User: The target is a Cgi-121 family member from Anaeramoeba flamelloides: MTHEICDWNETKNESSKITIKFFSKINNAENIFSLVKKGEIEKCFINPETIISEEHLLMATIRARRNQKNNSMKTRTIESEILWCLSPYKGVGMAFKHFGLQENFTEAIVLSFEEQPDFSVIQGEELAFNDSILQKHSNVDKIKDIYQISEDEIQLTSLKESVIMKMSVNNLRL

The starting binder is this nanobody: QVQLQESGGGLVQAGGSLRLSCAASGSTEGPLFPGWYRQAPGKQREFVAISIDDIIVYAGSVKGRFTISRDNAKNTVYLQMNSLEPEDTAVYYCNVAGNSKAYWGQGTQVTVSA

Predicted structure:
């Protein structure tokens, strides 16, 4: 899945690409972990259990890019900043714990800003990245707990809308 | 409280263009970030363009054909739709998101004939 990210005040020629892939049955998690810790992969790895929709991830990605543009990132890289922007927690450690790579993971959402990203290091089975597939792999109870979403809120709004409203204190969309 | 009013929808042949407008009135306790969504019959609402501050993401299905813009003096947001296809047939909604609440327009129908 590829989207374009740009600025209101920039020409279309100054836009960049977002590539998002979803992998299951990953069998080389230890190798991926090592490369991420060494900073040798320019990709964001996201825990699929915590993502309810494409818009959920894209809103966090937009915020991370805004923070980068304004030199206000909390973390060192745009990839880690996406995890920070997903998080309702005040600390970066909790953001990485819940939204980043899990111990012995077999599934991951992988996001890249690279012009020609290479995903061959990930040894797994590619799934479609869309809301239908995401919802089959998300953990709704975990999402409700992380974002502190009550059953009353879900009856008034969708879970997706509630999650987007709760992601950050800094002007969430909705 | 914000009130949104869309306009500019209608019937158009494939390959044509339309410009949708979304006029905002009222006030809130903070900045508002506009977006455009659409809903085809029998389908869930999907995003067309979403924004925070100066950063925009377009859905892959509309990139290069649709452009969001704004006129802050008029409190109006636009969606320029070029090279329209029958698959673009939907009710189009503008939306603005604040700190704790989203505001939606009532929608404008866009119909693209083959």
């Amino acid at each position: 899945m590829t989207h374009e990210i740009c600025d209101w005040n920039e020409t279309k020629n100054e836009s960049s690409k977002i590539t998002i892939k979803f992998f299951s049955k990953i069998n080389n998690a230890e190798n991926i972990f090592s490369l991420v810790k060494k900073g040798e992969i320019e990709k964001c790895f996201i825990n699929p259990e915590t993502i309810i929709s494409e818009e959920h991830l894209l809103m966090a990605t937009i915020r991370a890019r805004r923070n980068q543009k304004n030199n206000s990132m909390k973390t060192r890289t745009i990839e880690s900043e996406i995890l920070w922007c997903l998080s309702p927690y005040k600390g970066v450690g909790m953001a990485f714990k819940h939204f980043g790579l899990q111990e012995n993971f077999t599934e991951a959402i992988v996001l890249s800003f690279e012009e020609q990203p290479d995903f061959s290091v990930i040894q797994g089975e590619e799934l479609a990245f869309n809301d239908s597939i995401l919802q089959k792999h998300s953990n709704v109870d975990k999402i409700k707990d992380i974002y502190q979403i009550s059953e009353d809120e879900i009856q008034l709004t969708s879970l997706k809308e509630s999650v987007i409203m709760k992601m950050s204190v800094n002007n969430l969309r909705l | 409280q914000v009130q949104l009013q869309e306009s500019g929808g209608g019937l158009v042949q494939a390959g044509g263009s339309l410009r949708l407008s979304c006029a905002a009135s009222g006030s809130t306790e903070g900045p508002l970030f506009p977006g455009w969504y659409r809903q085809a019959p029998g389908k869930q609402r999907e995003f067309v363009a979403i924004s925070i501050d100066d950063i925009i993401v377009y859905a892959g299905s509309v990139k290069g054909r649709f452009t969001i813009s704004r006129d802050n003096a008029k409190n109006t947001v636009y969606l320029q739709m070029n090279s329209l296809e029958p698959e673009d047939t939907a009710v189009y909604y503008c939306n603005v998101a604040g700190n704790s609440k989203a505001y939606w327009g009532q929608g404008t129908q866009v119909t693209v004939s083959a």

Where do they meet?

Model: Every structure and binding outcome here is computed, and none is measured. Numbering is sequential along each chain, with no antibody scheme. The binder's CDR2 pairs backbone to backbone with target E4, C6 and W8, while its side chains rest against a target helix carrying L58, M59, I62 and R66. Each candidate is built on the best design so far, the parent.

User: The first candidate has V57F and S100E. In CDR2, V57 sits against target H3, I5, L58 and I62; in CDR3, S100 grazes target M165. Which direction does predicted binding move?

Model: Sharply downward, with no reliable placement of the binder. Phenylalanine may overfill the space between target strand and helix, but either change could be responsible.

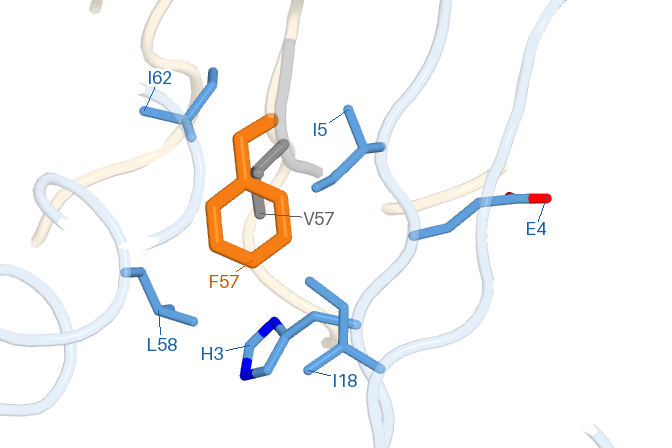
V57F near target H3, I5, L58 and I62, with the old side chain gray, the new one orange and target residues blue. The close-ups each come from a single predicted structure, whose polar contacts are dashed; the text follows the consensus of the predictions, so the two can differ.

User: I50 in CDR2 contacts target M59 and I62, while G98 in CDR3 has no lasting contact. Is I50Y with G98T a predicted upgrade?

Model: No, a large downgrade, and the binding geometry becomes uncertain. Tyrosine may be too bulky against the helix, though its effect isn't isolated.

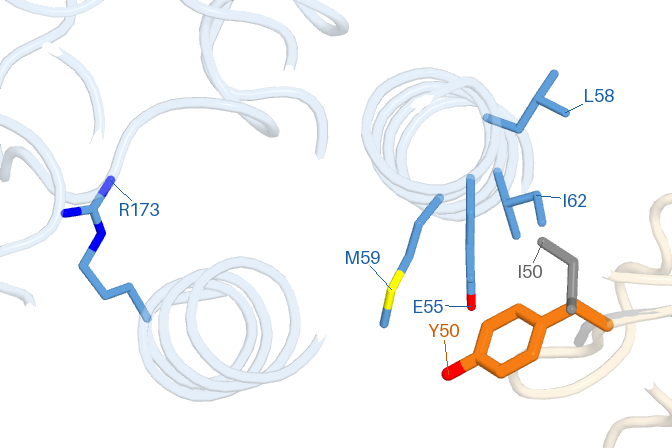
I50Y near target L58, M59 and I62.

User: Is V57F expected to increase affinity when paired with N95Y, at a CDR3 position that doesn't engage the target?

Model: No; a large decrease is expected, again without a trustworthy pose. Two failures sharing V57F strengthen the suspicion of crowding.

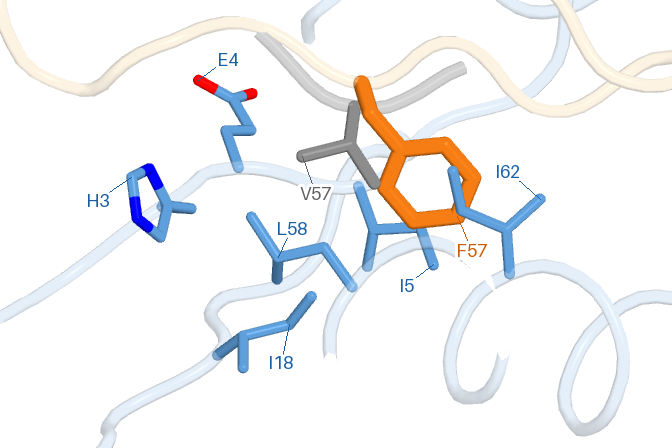
V57F laid onto the parent's pose, near target I5, L58 and I62.

User: F33 in CDR1 has no consistent target partner. Should F33M be considered a downgrade?

Model: No, it's predicted to be a lateral move, so the parent stays. Methionine only brushes target L172, probably too lightly to matter.

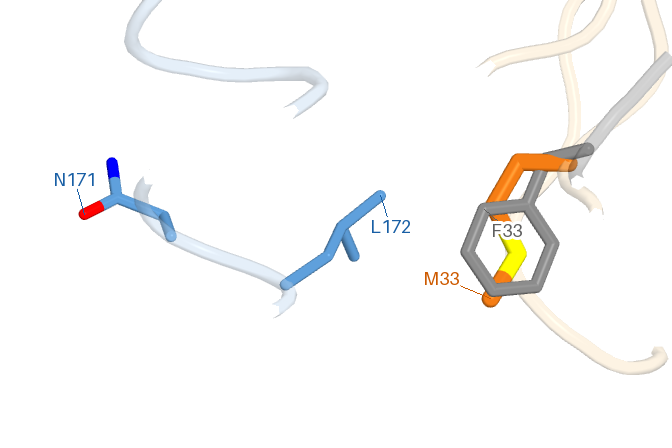
F33M near target N171 and L172.

User: Binder I56 pairs with the backbone of target C6 and leans on W8, next to V57's pocket. Which way does modelled binding move with I56L and V57W?

Model: Far downward, and no dependable pose emerges. I56L could contribute, but the result fits the idea that position 57 lacks room for aromatic rings.

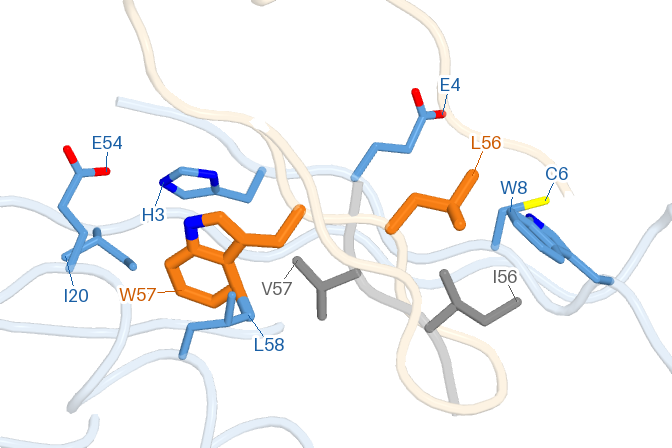
I56L and V57W near target H3, C6, W8 and L58.

User: Binder D54 bonds to target W8's backbone and forms a salt bridge with K69, but lies near the like-charged D7. Is D54I, with G98S at the noncontacting glycine, an upgrade?

Model: No, a predicted sideways move, and neither change is kept. I54 retains the backbone bond and meets target D7, while S98 skims target L172. Relief from repulsion may offset losing the salt bridge to K69 and another between binder D53 and target R66.

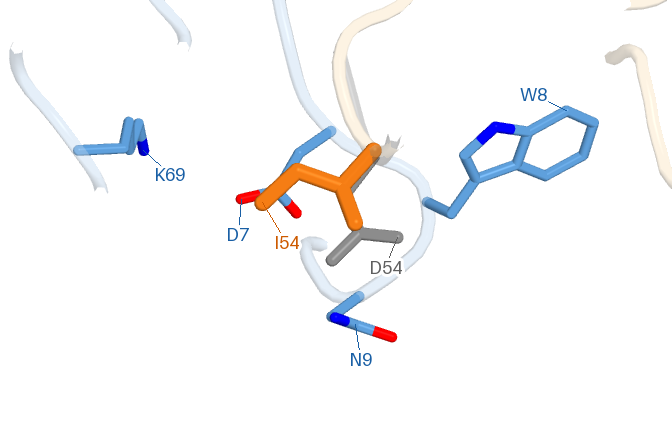
D54I near target D7, W8 and K69.

User: I56A trims the side chain on target W8, and A97I enlarges a CDR3 residue with no stable contact. Is affinity expected to increase?

Model: Yes, an increase is expected, and this becomes the parent. A56 keeps its contacts with target C6 and W8. I97 reaches target M59 and I164, and binder F33 also meets M59. The added hydrophobic packing plausibly outweighs contacts lost by binder P34 and I52, though neither change is tested alone.

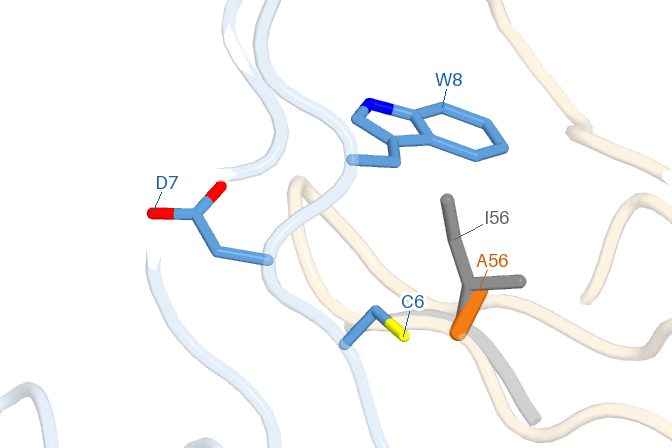
I56A near target C6, D7 and W8.

User: D54G removes the side chain near target D7 and K69. Where does predicted binding go?

Model: Steeply downward. The backbone bond to target W8 survives, but the K69 salt bridge goes, as do binder A56's packing against W8 and binder Y37's hydrogen bond to target E55. The D54I candidate tolerates losing that bridge, so glycine's flexibility is the likelier cause.

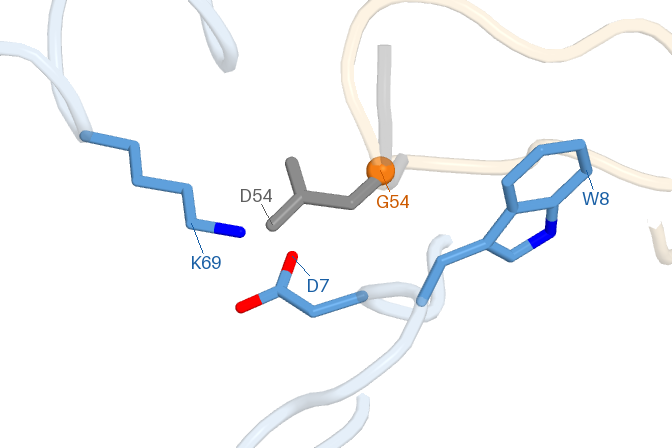
D54G near target D7, W8 and K69.

User: In CDR2, S51 touches target W8, and I52 touches target I62 and R66. Is S51Y with I52L an upgrade?

Model: No, a severe predicted downgrade, with the binder's position unresolved. Tyrosine might crowd W8, or leucine might fit the helix poorly.

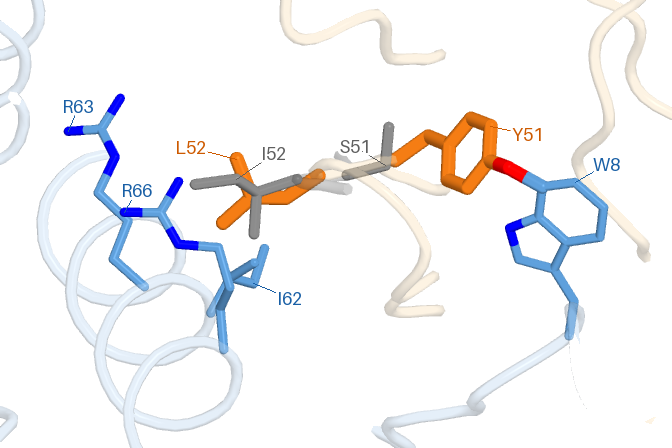
S51Y and I52L near target W8, I62, R63 and R66.

User: Y58 in CDR2 makes backbone hydrogen bonds with target H3 and E4 and rests on C6. Is Y58F expected to raise affinity?

Model: Yes, a rise is expected, and F58 is carried forward. It keeps the same contacts without the hydroxyl, while binder D54 loses its bridge to target K69. The contacts don't explain the gain.

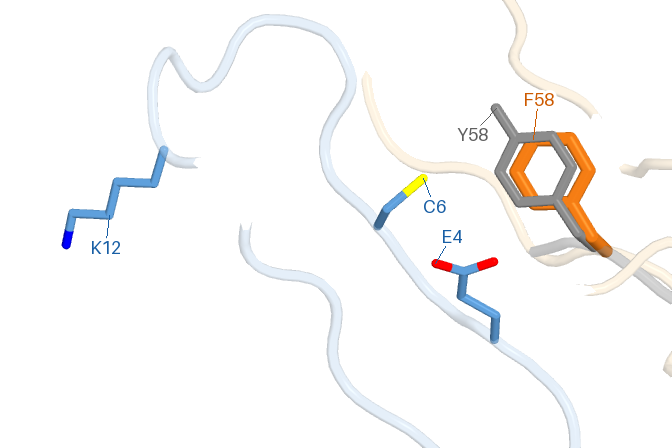
Y58F near target E4, C6 and K12.

User: Binder I52 now lies against target I62, R63 and R66, and binder I97 against target I164. Should I52W with I97S count as a downgrade?

Model: Yes, a predicted downgrade. W52 keeps those partners and adds target S168, but S97 disengages, and binder F33 leaves target M59 and S168. Lost hydrophobic packing may cost more than tryptophan supplies.

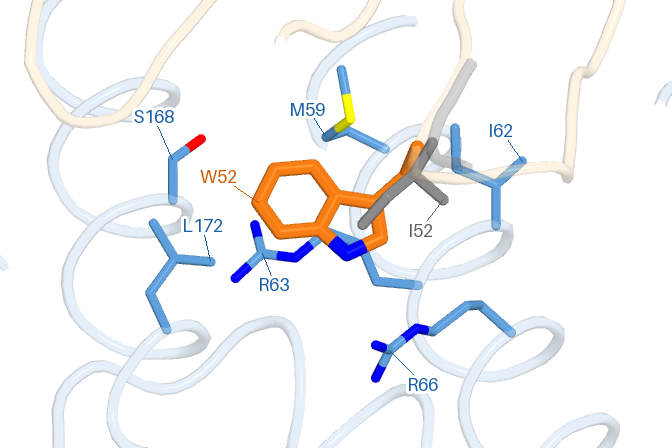
I52W near target I62, R63, R66 and S168.

User: I55 in CDR2 nestles among target I62, R65, R66 and K69. Which direction does computed binding move with I55N?

Model: Downward. Asparagine touches target I5 and I62 but loses the basic residues. Their long carbon chains probably suit a nonpolar neighbor, despite their charged tips.

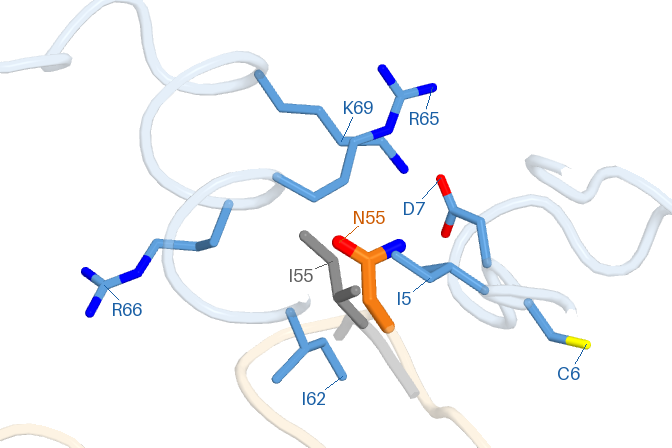
I55N near target I5, I62, R65, R66 and K69.

User: Binder D53 forms a salt bridge with target R66, and binder S100 just reaches target M165. Is D53E with S100G an upgrade?

Model: Yes, a predicted upgrade, and the new parent. E53 keeps the bridge, and G100 makes a backbone hydrogen bond to target S168. Binder R45 also gains a salt bridge with target E161, and binder A102 meets target M165. Glycine may let CDR3 settle closer, although glutamate's longer reach could help too.

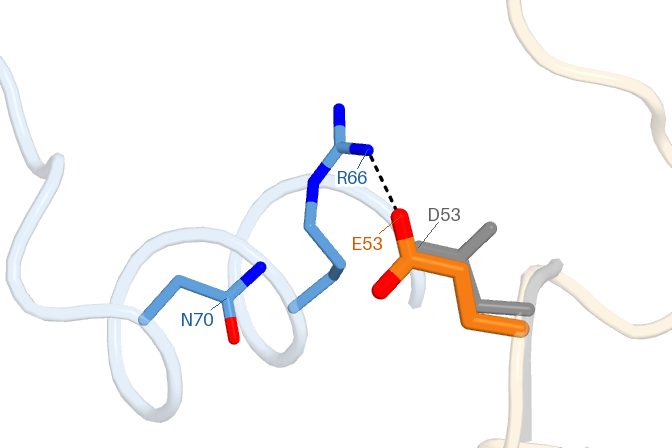
D53E near target R66 and N70.

User: Binder V57 now contacts target I5, L58 and I62, with A102 on target M165. Are V57I and A102R expected to increase affinity?

Model: Yes, an increase is expected, and both are kept. I57 adds target H3, I18 and T61, suggesting that one extra carbon fills space where a ring is too large. R102 forms salt bridges with target E55 and E161, while binder R45 loses its own. Either change, or both, may drive the gain.

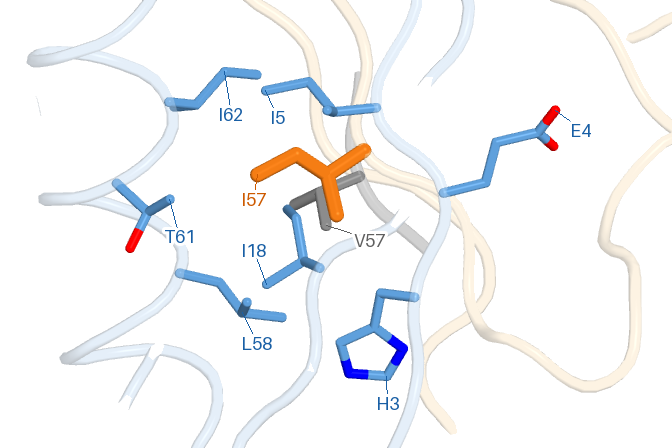
V57I near target H3, I5, I18, L58, T61 and I62.

User: G30 in CDR1 has no regular contact, and A59 in CDR2 grazes target H3. Should G30D with A59H be considered a downgrade?

Model: No, essentially a lateral move in the prediction, so the parent stands. H59 settles against target H3, while D30 still has no partner. The extra contact may be too peripheral to help.

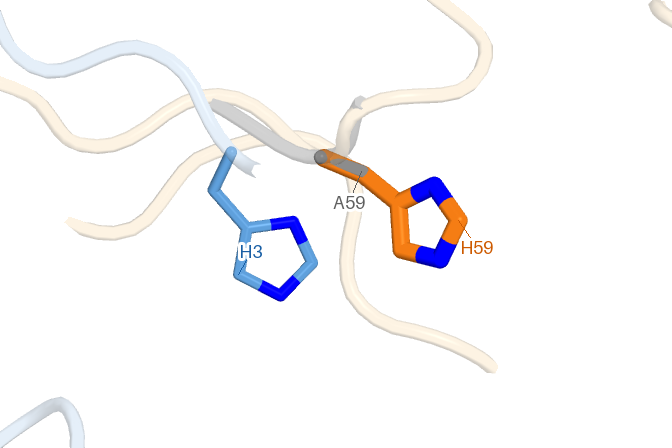
A59H near target H3.

User: Binder I55 touches target I5, I62, R65, R66 and K69, and binder G98 brushes target S168. Which way does predicted binding move with I55V and G98R?

Model: Nowhere; it stays about flat, and neither is adopted. V55 keeps every partner except K69, and R98 finds no steady one. Set beside I55N, this suggests that nonpolar character matters more than exact size at position 55.

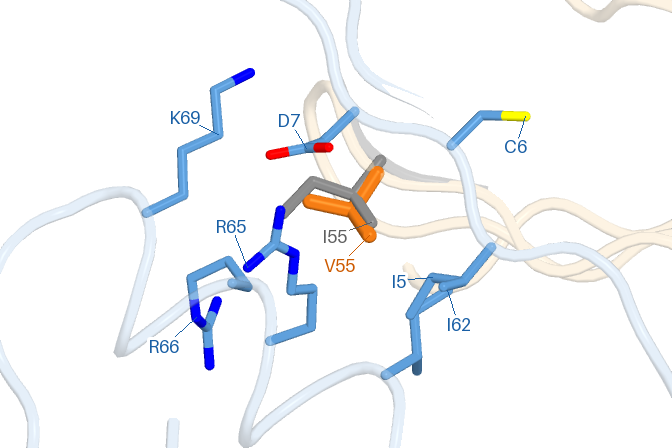
I55V near target I5, I62, R65, R66 and K69.

User: Which design is best overall?

Model: The one carrying D53E, I56A, V57I, Y58F, A97I, S100G and A102R, predicted to bind far better than the start, with a confidently modelled interface: QVQLQESGGGLVQAGGSLRLSCAASGSTEGPLFPGWYRQAPGKQREFVAISIEDIAIFAGSVKGRFTISRDNAKNTVYLQMNSLEPEDTAVYYCNVIGNGKRYWGQGTQVTVSA

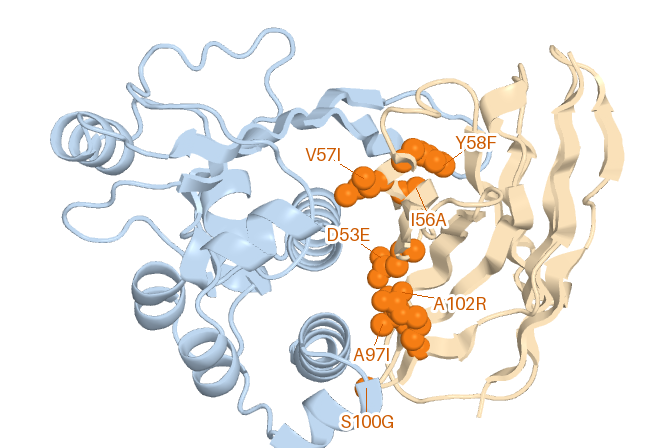
The final complex, with the target pale blue, the binder pale orange and changed side chains as orange spheres.

User: What does this target want from a binder?

Model: The predictions favor a CDR2 whose backbone at 54, 56 and 58 pairs with target W8, C6 and E4. Alanine suffices at 56, and phenylalanine is preferred to tyrosine at 58. Branched aliphatic side chains at binder 50, 52, 55 and 57 cover the helix around target I62, joined by binder F33, while an acid at 53 meets target R66.

In CDR3, they favor a hydrophobic residue at 97 against target I164, glycine at 100 beside target S168, and arginine at 102 between target E55 and E161, though each arrives alongside another change.

They disfavor glycine at binder 54 and asparagine at 55. Less certainly, since the evidence comes from paired changes, they argue against serine at 97 and bulky aromatics at 50, 51, 52 and especially 57.